# Fitting an antibody to the strands of a DUF2188 domain

How does an antibody grip a surface where oily and charged side chains sit close together? This site, on a bacterial DUF2188 domain-containing protein, is mostly strands bearing aromatic and branched residues, interspersed with lysines and acids. A binder has to cover the greasy patches without burying a charge that has no partner.

The target sequence: MASREQNEHKFTHWVTLPGGGRRYWLEISGRHGWYARYVKEVDATEQTTRFCQEIYNPSGELVEVHEKFPTDKGHRKVR

The starting antibody Fv: VH: QVQLQQPGAEVVKPGASVRLSCKASGYNFTEDYMNWVKQRPGQGLEWIGNIIPYSGSTNHNEKFKSKATLTADTSSSTAYMQLSSLTSDDSAVYYCARGLDNIDDDHYWGQGTTLTVSS VL: DVQMTQSPASLSVSVGETVTITCRASENIFKLLAWYQQKQGKSPQLLVYAADKLAAGVPSRFSGSGSGTQYSLKINSLQSEDFGSYYCQHGYSTPITFGSGTKLEIK

Computed backbone of the complex, before any changes:
Amino acid sequence: MASREQNEHKFTHWVTLPGGGRRYWLEISGRHGWYARYVKEVDATEQTTRFCQEIYNPSGELVEVHEKFPTDKGHRKVR
Amino acid sequence: QVQLQQPGAEVVKPGASVRLSCKASGYNFTEDYMNWVKQRPGQGLEWIGNIIPYSGSTNHNEKFKSKATLTADTSSSTAYMQLSSLTSDDSAVYYCARGLDNIDDDHYWGQGTTLTVSS
Amino acid sequence: DVQMTQSPASLSVSVGETVTITCRASENIFKLLAWYQQKQGKSPQLLVYAADKLAAGVPSRFSGSGSGTQYSLKINSLQSEDFGSYYCQHGYSTPITFGSGTKLEIK
Repeated sequence: MASREQNEHKFTHWVTLPGGGRRYWLEISGRHGWYARYVKEVDATEQTTRFCQEIYNPSGELVEVHEKFPTDKGHRKVR
Repeated sequence: QVQLQQPGAEVVKPGASVRLSCKASGYNFTEDYMNWVKQRPGQGLEWIGNIIPYSGSTNHNEKFKSKATLTADTSSSTAYMQLSSLTSDDSAVYYCARGLDNIDDDHYWGQGTTLTVSS
Repeated sequence: DVQMTQSPASLSVSVGETVTITCRASENIFKLLAWYQQKQGKSPQLLVYAADKLAAGVPSRFSGSGSGTQYSLKINSLQSEDFGSYYCQHGYSTPITFGSGTKLEIK
């Protein structure tokens, strides 16, 4: 089945989570050293449990999160 | 293969409502946003809104918030857009589309439904 | 809301010429930008995703570039089948918005 293979193809990095799920991510550069990560978490059966966009400043600090799945919560500052 | 099937044309009278459909196949319909886009003849593309079928959660372009109601039926893998209080300004091609976050090329458009609002 | 400013609105060029179309976003969209080609009476067709990645089956004479707020589509050695309308579209946030389009016509 293609779901895990599709996720590994679309997201260039991943780690295994407790319980056998995974967290995938893809980094996309912006300007002036800012970057975004698209983060997808799945359970052990590869069902999506979370999908979000994370915004990082040039120092590598997470400053903003946009939850997209299971519900779009808009952009939210971290702190 | 991903397919988004839309009826080719709809003709309706001013003041009526219409429900446009987009039947999806070939991917996990419930976990992915379905987008709706309007294009008036000879004009550009306007995003109307989207829905994630898993939760029914929607986002709208403010311009269309009172005009368009977005729903999804997960059992039939079909997204719907209801347009209310139709006027001639609503005459356009309406597309459904997935993958508009532009992360990857897992990206698909329906063929569009041409809506004509005519007395 | 992110505004997309696309230019030029139209171009009249000959087969074999090179064309550049630009889009400016009102804020950083982190390369979450697509370029589409649309032929009259057809749905938009994806050319470029993630600002600079070519969609499957798209000829290599097409290329995208840019980051942050400024993005470009370049078409080298135009072919007769390349005439039509072109749109950029950001996918960074809601509302999703499109550039106003560029009509590419044969001179």

Binder residues are marked VH or VL and numbered sequentially along each chain, without an antibody numbering scheme. All structures and outcomes here are computed, and none has been measured.

At the start, VH CDR-H1 and CDR-H2 cover the target from Lys68 to Asp72, while the acids of CDR-H3 meet target Lys10. VL Phe30 and Tyr92 lie against the strands.

## VL G91S and Y92F

With VL G91S and Y92F, the best design so far, still the starting Fv, is predicted to remain the better binder. VL Gly91 only grazes target Tyr38, while VL Tyr92 rests on target Gln53 and His75 and hydrogen-bonds to Gln53 through its backbone. Phenylalanine drops the hydroxyl, and serine adds bulk next door. The candidate has no reliable modelled pose, so its contacts cannot show which matters.

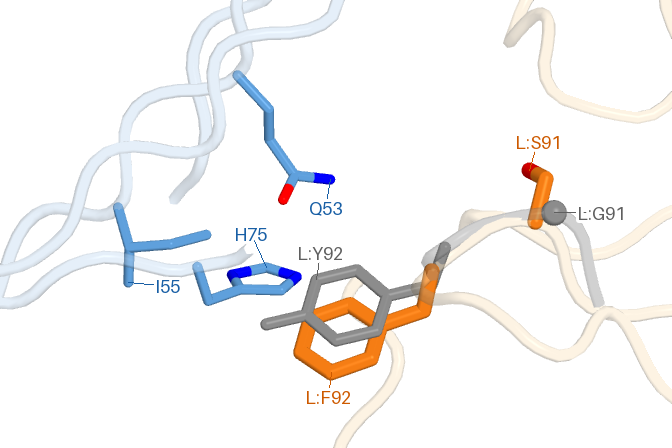
VL G91S and Y92F laid onto the earlier design's pose, with old side chains gray, new ones orange, and target Gln53, Ile55 and His75 blue. These views use one predicted model apiece and draw its polar contacts as dashes; the text counts only contacts that most of the models share.

## VH I103M and VL Y92L

The binder with VH I103M and VL Y92L is a weaker predicted hit than the best design so far. VH Ile103, in CDR-H3, sits against target Tyr38. Methionine is more flexible, and leucine at VL 92 offers nothing polar to target Gln53 and His75. Either could loosen the fit, but no convincing complex emerges.

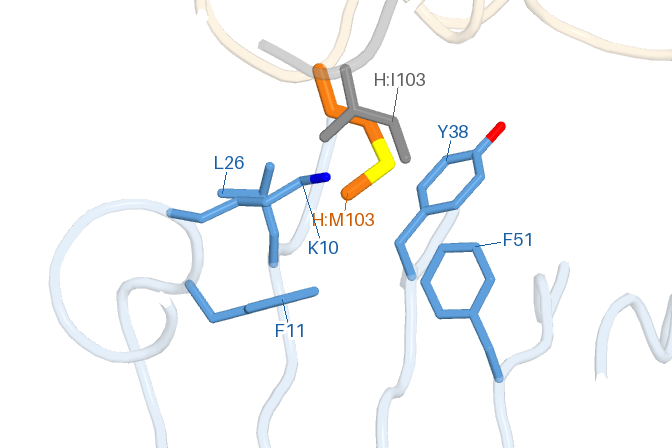
VH I103M near target Leu26, Tyr38 and Phe51.

## VH F29L and E31Y

If you make VH F29L and E31Y, predicted binding goes down. In CDR-H1, Glu31 hydrogen-bonds to target Thr48, including its backbone, and leans on Phe69. A bulky tyrosine may be unable to reproduce those bonds. VH Phe29 has no steady target contact, though it could support the loop. The new arrangement is uncertain.

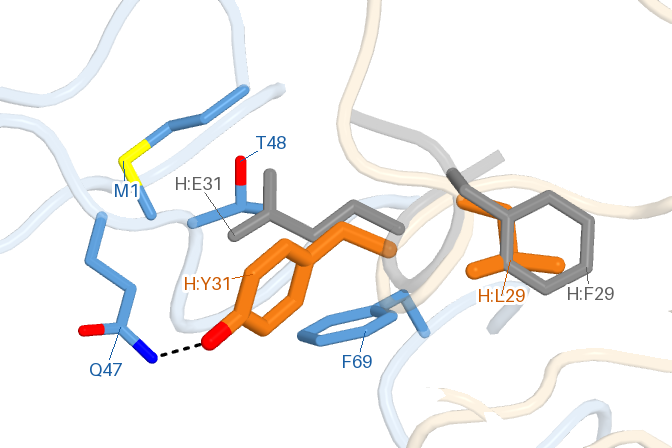
VH F29L and E31Y near target Thr48 and Phe69.

## VL F30L and S93G

Introduce VL F30L and S93G and you get a decline in predicted binding. Phe30 of CDR-L1 spreads across target Gly30, Trp34, Tyr35, Ala36 and Ile55, a patch that a smaller leucine would probably cover less well. VL Ser93 just brushes target His75, but glycine could make CDR-L3 floppier. Neither idea can be checked without a trustworthy pose.

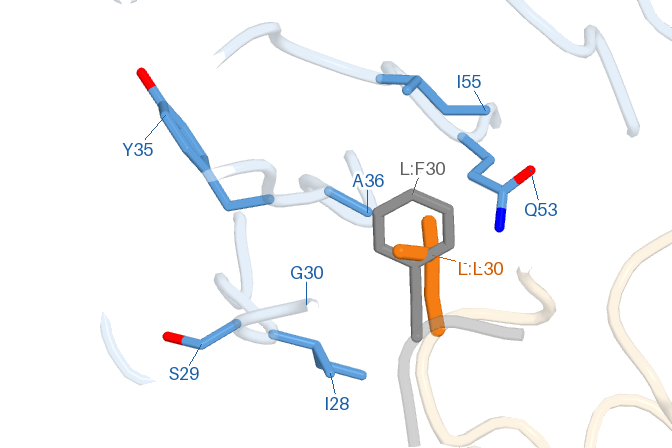
VL F30L near target Gly30, Tyr35, Ala36 and Ile55.

## VH E31T and Y33N

The affinity of the VH E31T and Y33N candidate is estimated to be lower than that of the best design so far. VH Tyr33 lies against target Lys68 and Asp72 and hydrogen-bonds to the Lys68 backbone. Both replacements are polar but shorter, so they may fall short of those residues and of target Thr48. Their placement is unresolved.

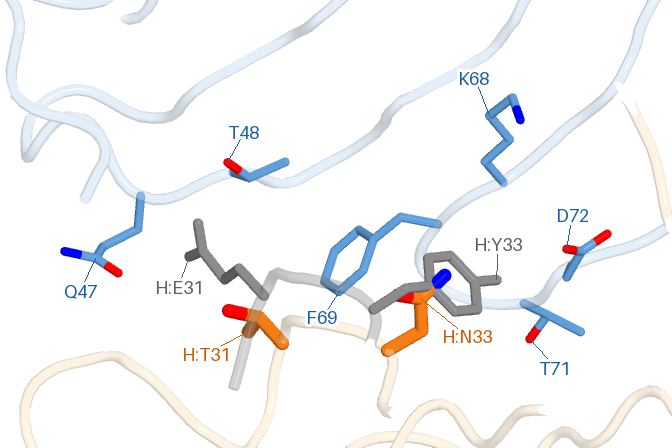
VH E31T and Y33N near target Thr48, Lys68, Phe69 and Asp72.

## VH N59I and VL Y92L

If VH N59I and VL Y92L go ahead, the best design so far is expected to stay the better binder. VH Asn59, in CDR-H2, lightly touches target Asp72, and isoleucine cannot hydrogen-bond to a carboxylate through its side chain. No dependable pose results. Y92L has again come with a partner, so its own effect is unknown.

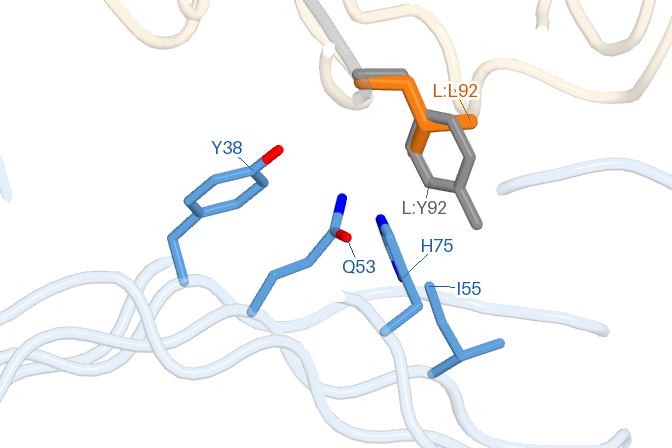
VL Y92L near target Gln53, Ile55 and His75.

## VH N102R and I103Y

The binder with VH N102R and I103Y is a stronger predicted hit than the best design so far. Where VH Ile103 touched target Tyr38, tyrosine also reaches Ile28, which VL Leu32 gives up. The broad ring plausibly suits this hydrophobic strand surface. VH Asn102 had no steady contact, and arginine brings a like charge near target Lys10, hardly an obvious benefit.

Elsewhere, VH Asp101 gains a salt bridge to target Lys68, and the VL Tyr92 backbone bonds to target His75. Credit belongs to the pair, and both mutations carry forward.

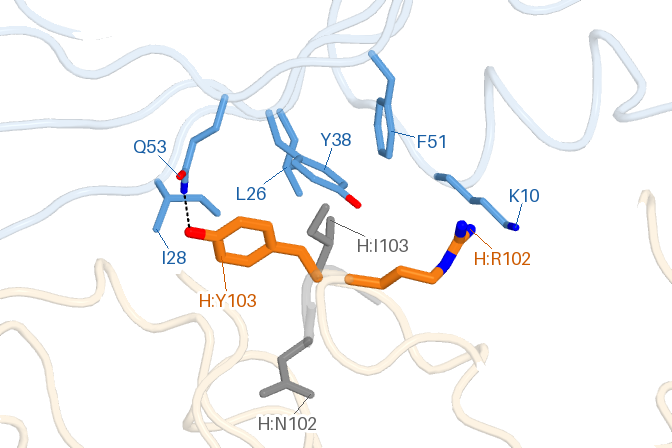
VH N102R and I103Y near target Lys10, Ile28 and Tyr38.

## VH D104S

If you make VH D104S, computed binding falls below that of the new best design. VH Asp104 forms a salt bridge with target Lys10, whereas serine makes no lasting contact. VH Arg102 settles against target Tyr38, apparently without making up the loss. This lone mutation suggests that negative charge near Lys10 is valuable.

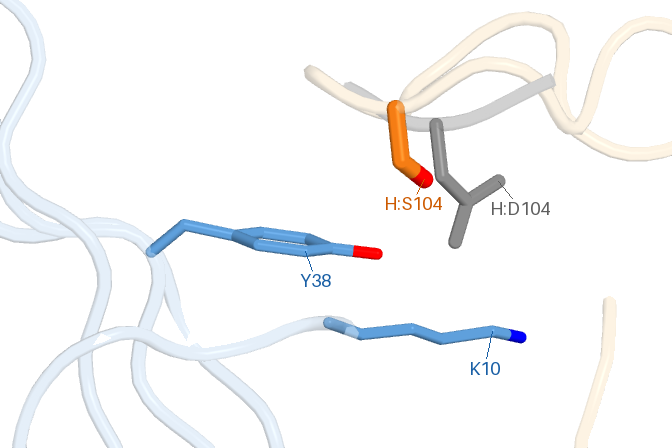
VH D104S near target Lys10 and Tyr38.

## VH I52L and Y103L

Introduce VH I52L and Y103L and the result is a steep decline in predicted binding. VH Ile52 presses on target Phe69, and leucine branches at a different point. The other mutation removes the ring that spans target Ile28 and Tyr38. Hydrophobicity alone may not be enough, although the candidate yields no credible pose to inspect.

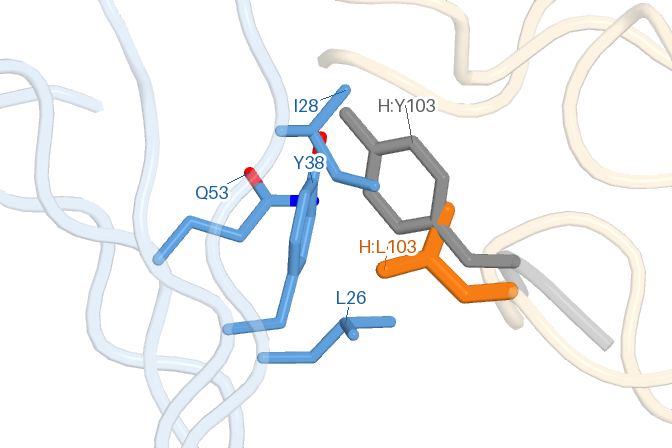
VH Y103L near target Leu26, Ile28 and Tyr38.

## VH N28T and Y33E

For VH N28T with Y33E, estimated affinity is far lower than that of the best design so far. VH Asn28 only skims target Met1 and Gln47. Glutamate at VH 33 might seem a match for target Lys68, but it removes the ring and puts an acid beside target Asp72. Repulsion is possible, though the modelled complex is too uncertain to say.

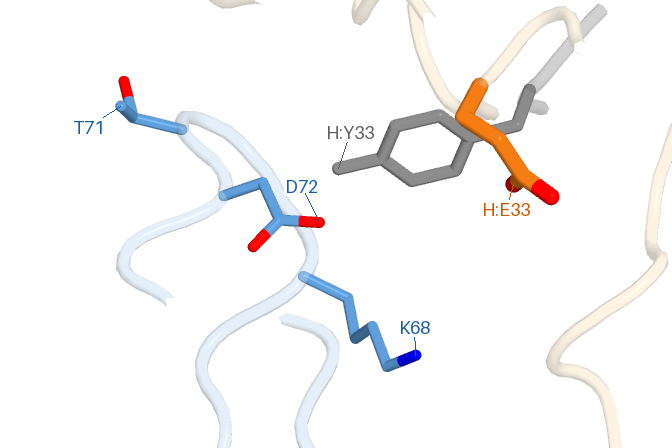
VH Y33E near target Lys68, Thr71 and Asp72.

## VH Y33F and Y54T

If VH Y33F and Y54T go ahead, the best design so far is predicted to be much the better binder. Phenylalanine keeps the ring beside target Lys68 but lacks a hydroxyl for hydrogen bonding. VH Tyr54 covers target Phe69 and Pro70, and threonine offers much less surface. With no settled pose, the two losses cannot be separated.

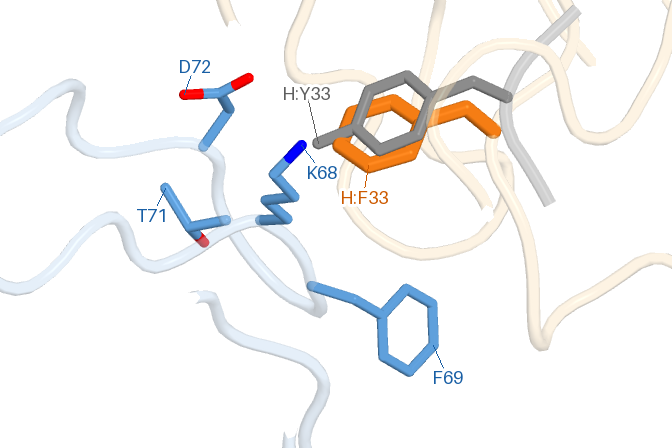
VH Y33F near target Lys68, Phe69 and Asp72.

## VH Y33I and Y103L

The binder with VH Y33I and Y103L is a far weaker predicted hit than the best design so far. Aliphatic side chains replace the rings at target Lys68 and Asp72 and at target Ile28 and Tyr38, and no reliable pose remains. Every replacement of VH Tyr33 has fared poorly, which hints that ring and hydroxyl both help, but each came with another mutation.

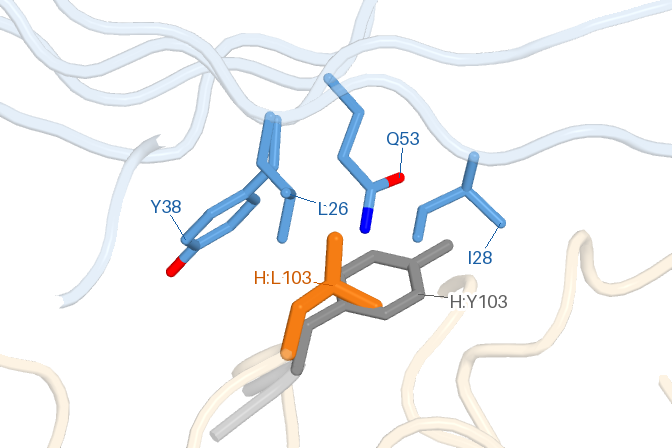
VH Y103L, from the candidate that also carries Y33I, near target Ile28 and Tyr38.

## VL Y92N

If you make VL Y92N, predicted binding stays about the same. Tyrosine lies against target Gln53, Ile55 and His75, with a backbone hydrogen bond to His75. Asparagine keeps that bond, adds a backbone bond to His66 and hydrogen-bonds to Gln53. VH Tyr33 also gains a bond to the target Asp72 backbone. Polar contacts seem to offset the lost packing, so a ring looks optional here. The best design so far keeps its tyrosine.

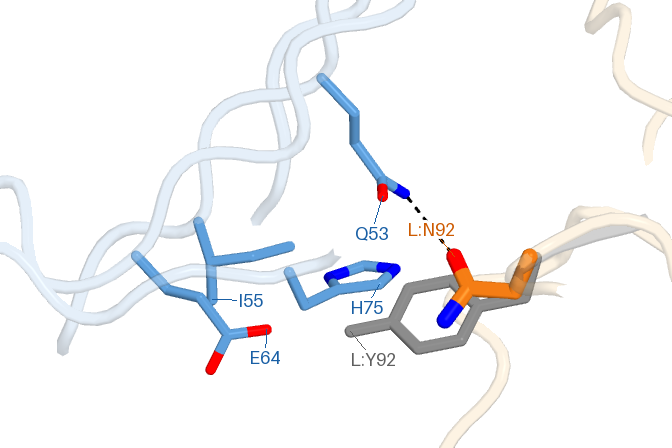
VL Y92N near target Gln53, Ile55 and His75.

## VL N28G and K31S

Introduce VL N28G and K31S and you get a large improvement in predicted binding. Oddly, both CDR-L1 positions now touch less: Gly28 loses the faint contact that asparagine had with target Arg31, and Ser31 only brushes target Ile28, where lysine rested.

The gains are elsewhere. VH Tyr103 reaches target Leu26, and VH Ser55 and Ser57 close onto target Thr71 and Asp72, although VL Tyr92 loses its backbone bond to target His75. Trimming the loop, or removing a positive charge near target Arg31, may let the Fv seat better, but the contacts do not fully explain so large an effect. Both mutations are kept.

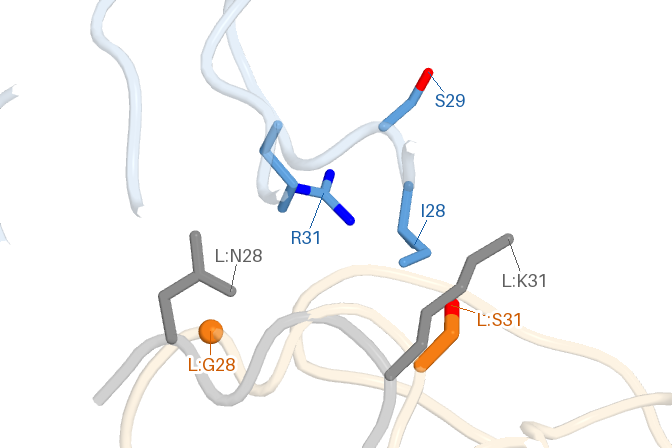
VL N28G and K31S near target Ile28, Ser29 and Arg31.

## VH D106W

The VH D106W candidate's affinity is estimated to be far lower than that of the best design so far. Asp106 of CDR-H3 forms a salt bridge with target Lys10. Tryptophan erases the charge and adds considerable bulk, leaving no believable pose. As with D104S, losing an acid here appears costly, though crowding could contribute.

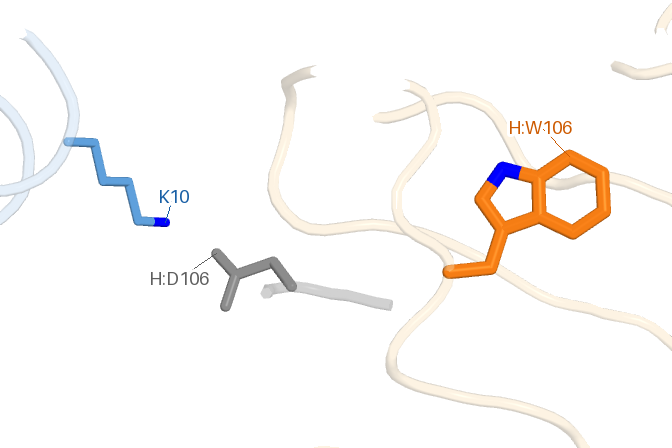
VH D106W laid onto the earlier design's pose beside target Lys10.

## VL S93R

If VL S93R goes ahead, the best design so far is predicted to be outperformed. Serine at this CDR-L3 position rests on target His75. Arginine keeps that contact and reaches target Glu64 to form a salt bridge. With nothing else mutated, the new charge pair is the likely reason, and S93R carries forward.

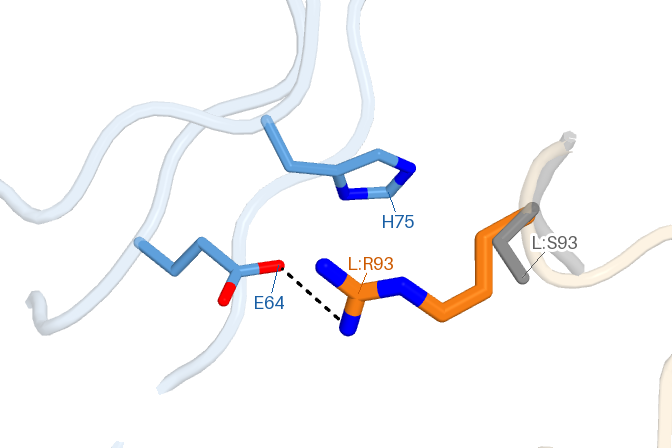
VL S93R near target Glu64 and His75.

## VH N28T and R102I

The binder with VH N28T and R102I is a weaker predicted hit than the best design so far. Threonine turns a glancing touch on target Met1 into packing and a hydrogen bond to its backbone. Isoleucine removes the like charge near target Lys10 and makes no steady contact itself.

Both sound helpful, but VH Arg98 now sits near Lys10 instead. VH Tyr103 trades target Ile28 for Phe51, and although VL Leu32 gains target Tyr38, VL Thr69 and Tyr92 lose their packing on target Arg31 and Gln53. This reshuffling may outweigh the local gains.

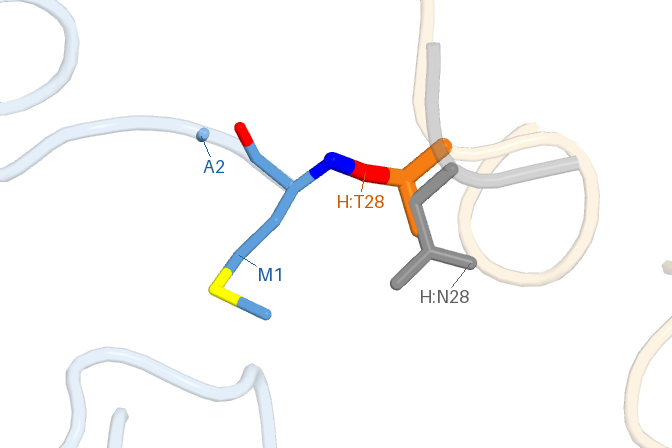
VH N28T near target Met1 and Ala2.

## What this target wants

The best design overall carries VH N102R and I103Y with VL N28G, K31S and S93R. It has a confidently modelled interface and is predicted to bind far better than the starting Fv.

Its sequence: VH: QVQLQQPGAEVVKPGASVRLSCKASGYNFTEDYMNWVKQRPGQGLEWIGNIIPYSGSTNHNEKFKSKATLTADTSSSTAYMQLSSLTSDDSAVYYCARGLDRYDDDHYWGQGTTLTVSS VL: DVQMTQSPASLSVSVGETVTITCRASEGIFSLLAWYQQKQGKSPQLLVYAADKLAAGVPSRFSGSGSGTQYSLKINSLQSEDFGSYYCQHGYRTPITFGSGTKLEIK

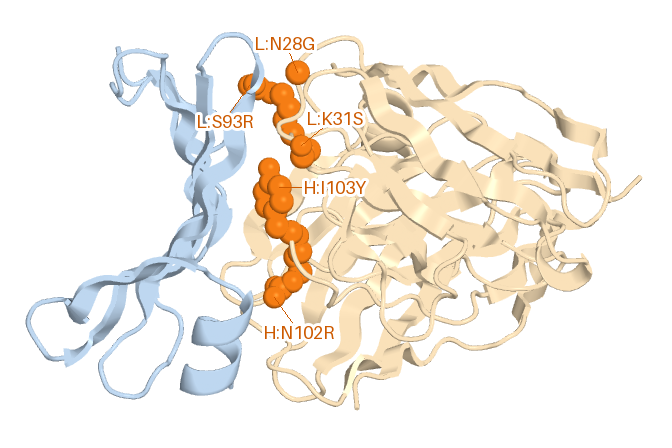
The whole final complex, with the target pale blue, the binder pale orange and side chains that differ from the start as orange spheres.

The predictions favor aromatic rings on the hydrophobic patches: VH Tyr103 over target Leu26, Ile28 and Tyr38, VL Phe30 over the patch around target Trp34, and VH Tyr54, alongside Ile52, on target Phe69. VH Tyr33 supplies packing and a hydrogen bond at target Asp72, and VH Glu31 bonds to target Thr48. Support for these choices comes from modelled contacts and paired mutations.

Single mutations give clearer evidence on charge, favoring acids at VH 104 and 106 near target Lys10 and arginine at VL 93 for target Glu64. VH Asp101 adds a salt bridge to target Lys68. Small residues are favored at VL 28 and 31 together, while VL 92 accepts tyrosine or asparagine.

The predictions argue against removing the acids near Lys10 or trading the central rings for smaller side chains. They also caution against judging a mutation by its nearest contacts, since packing can shift across both chains.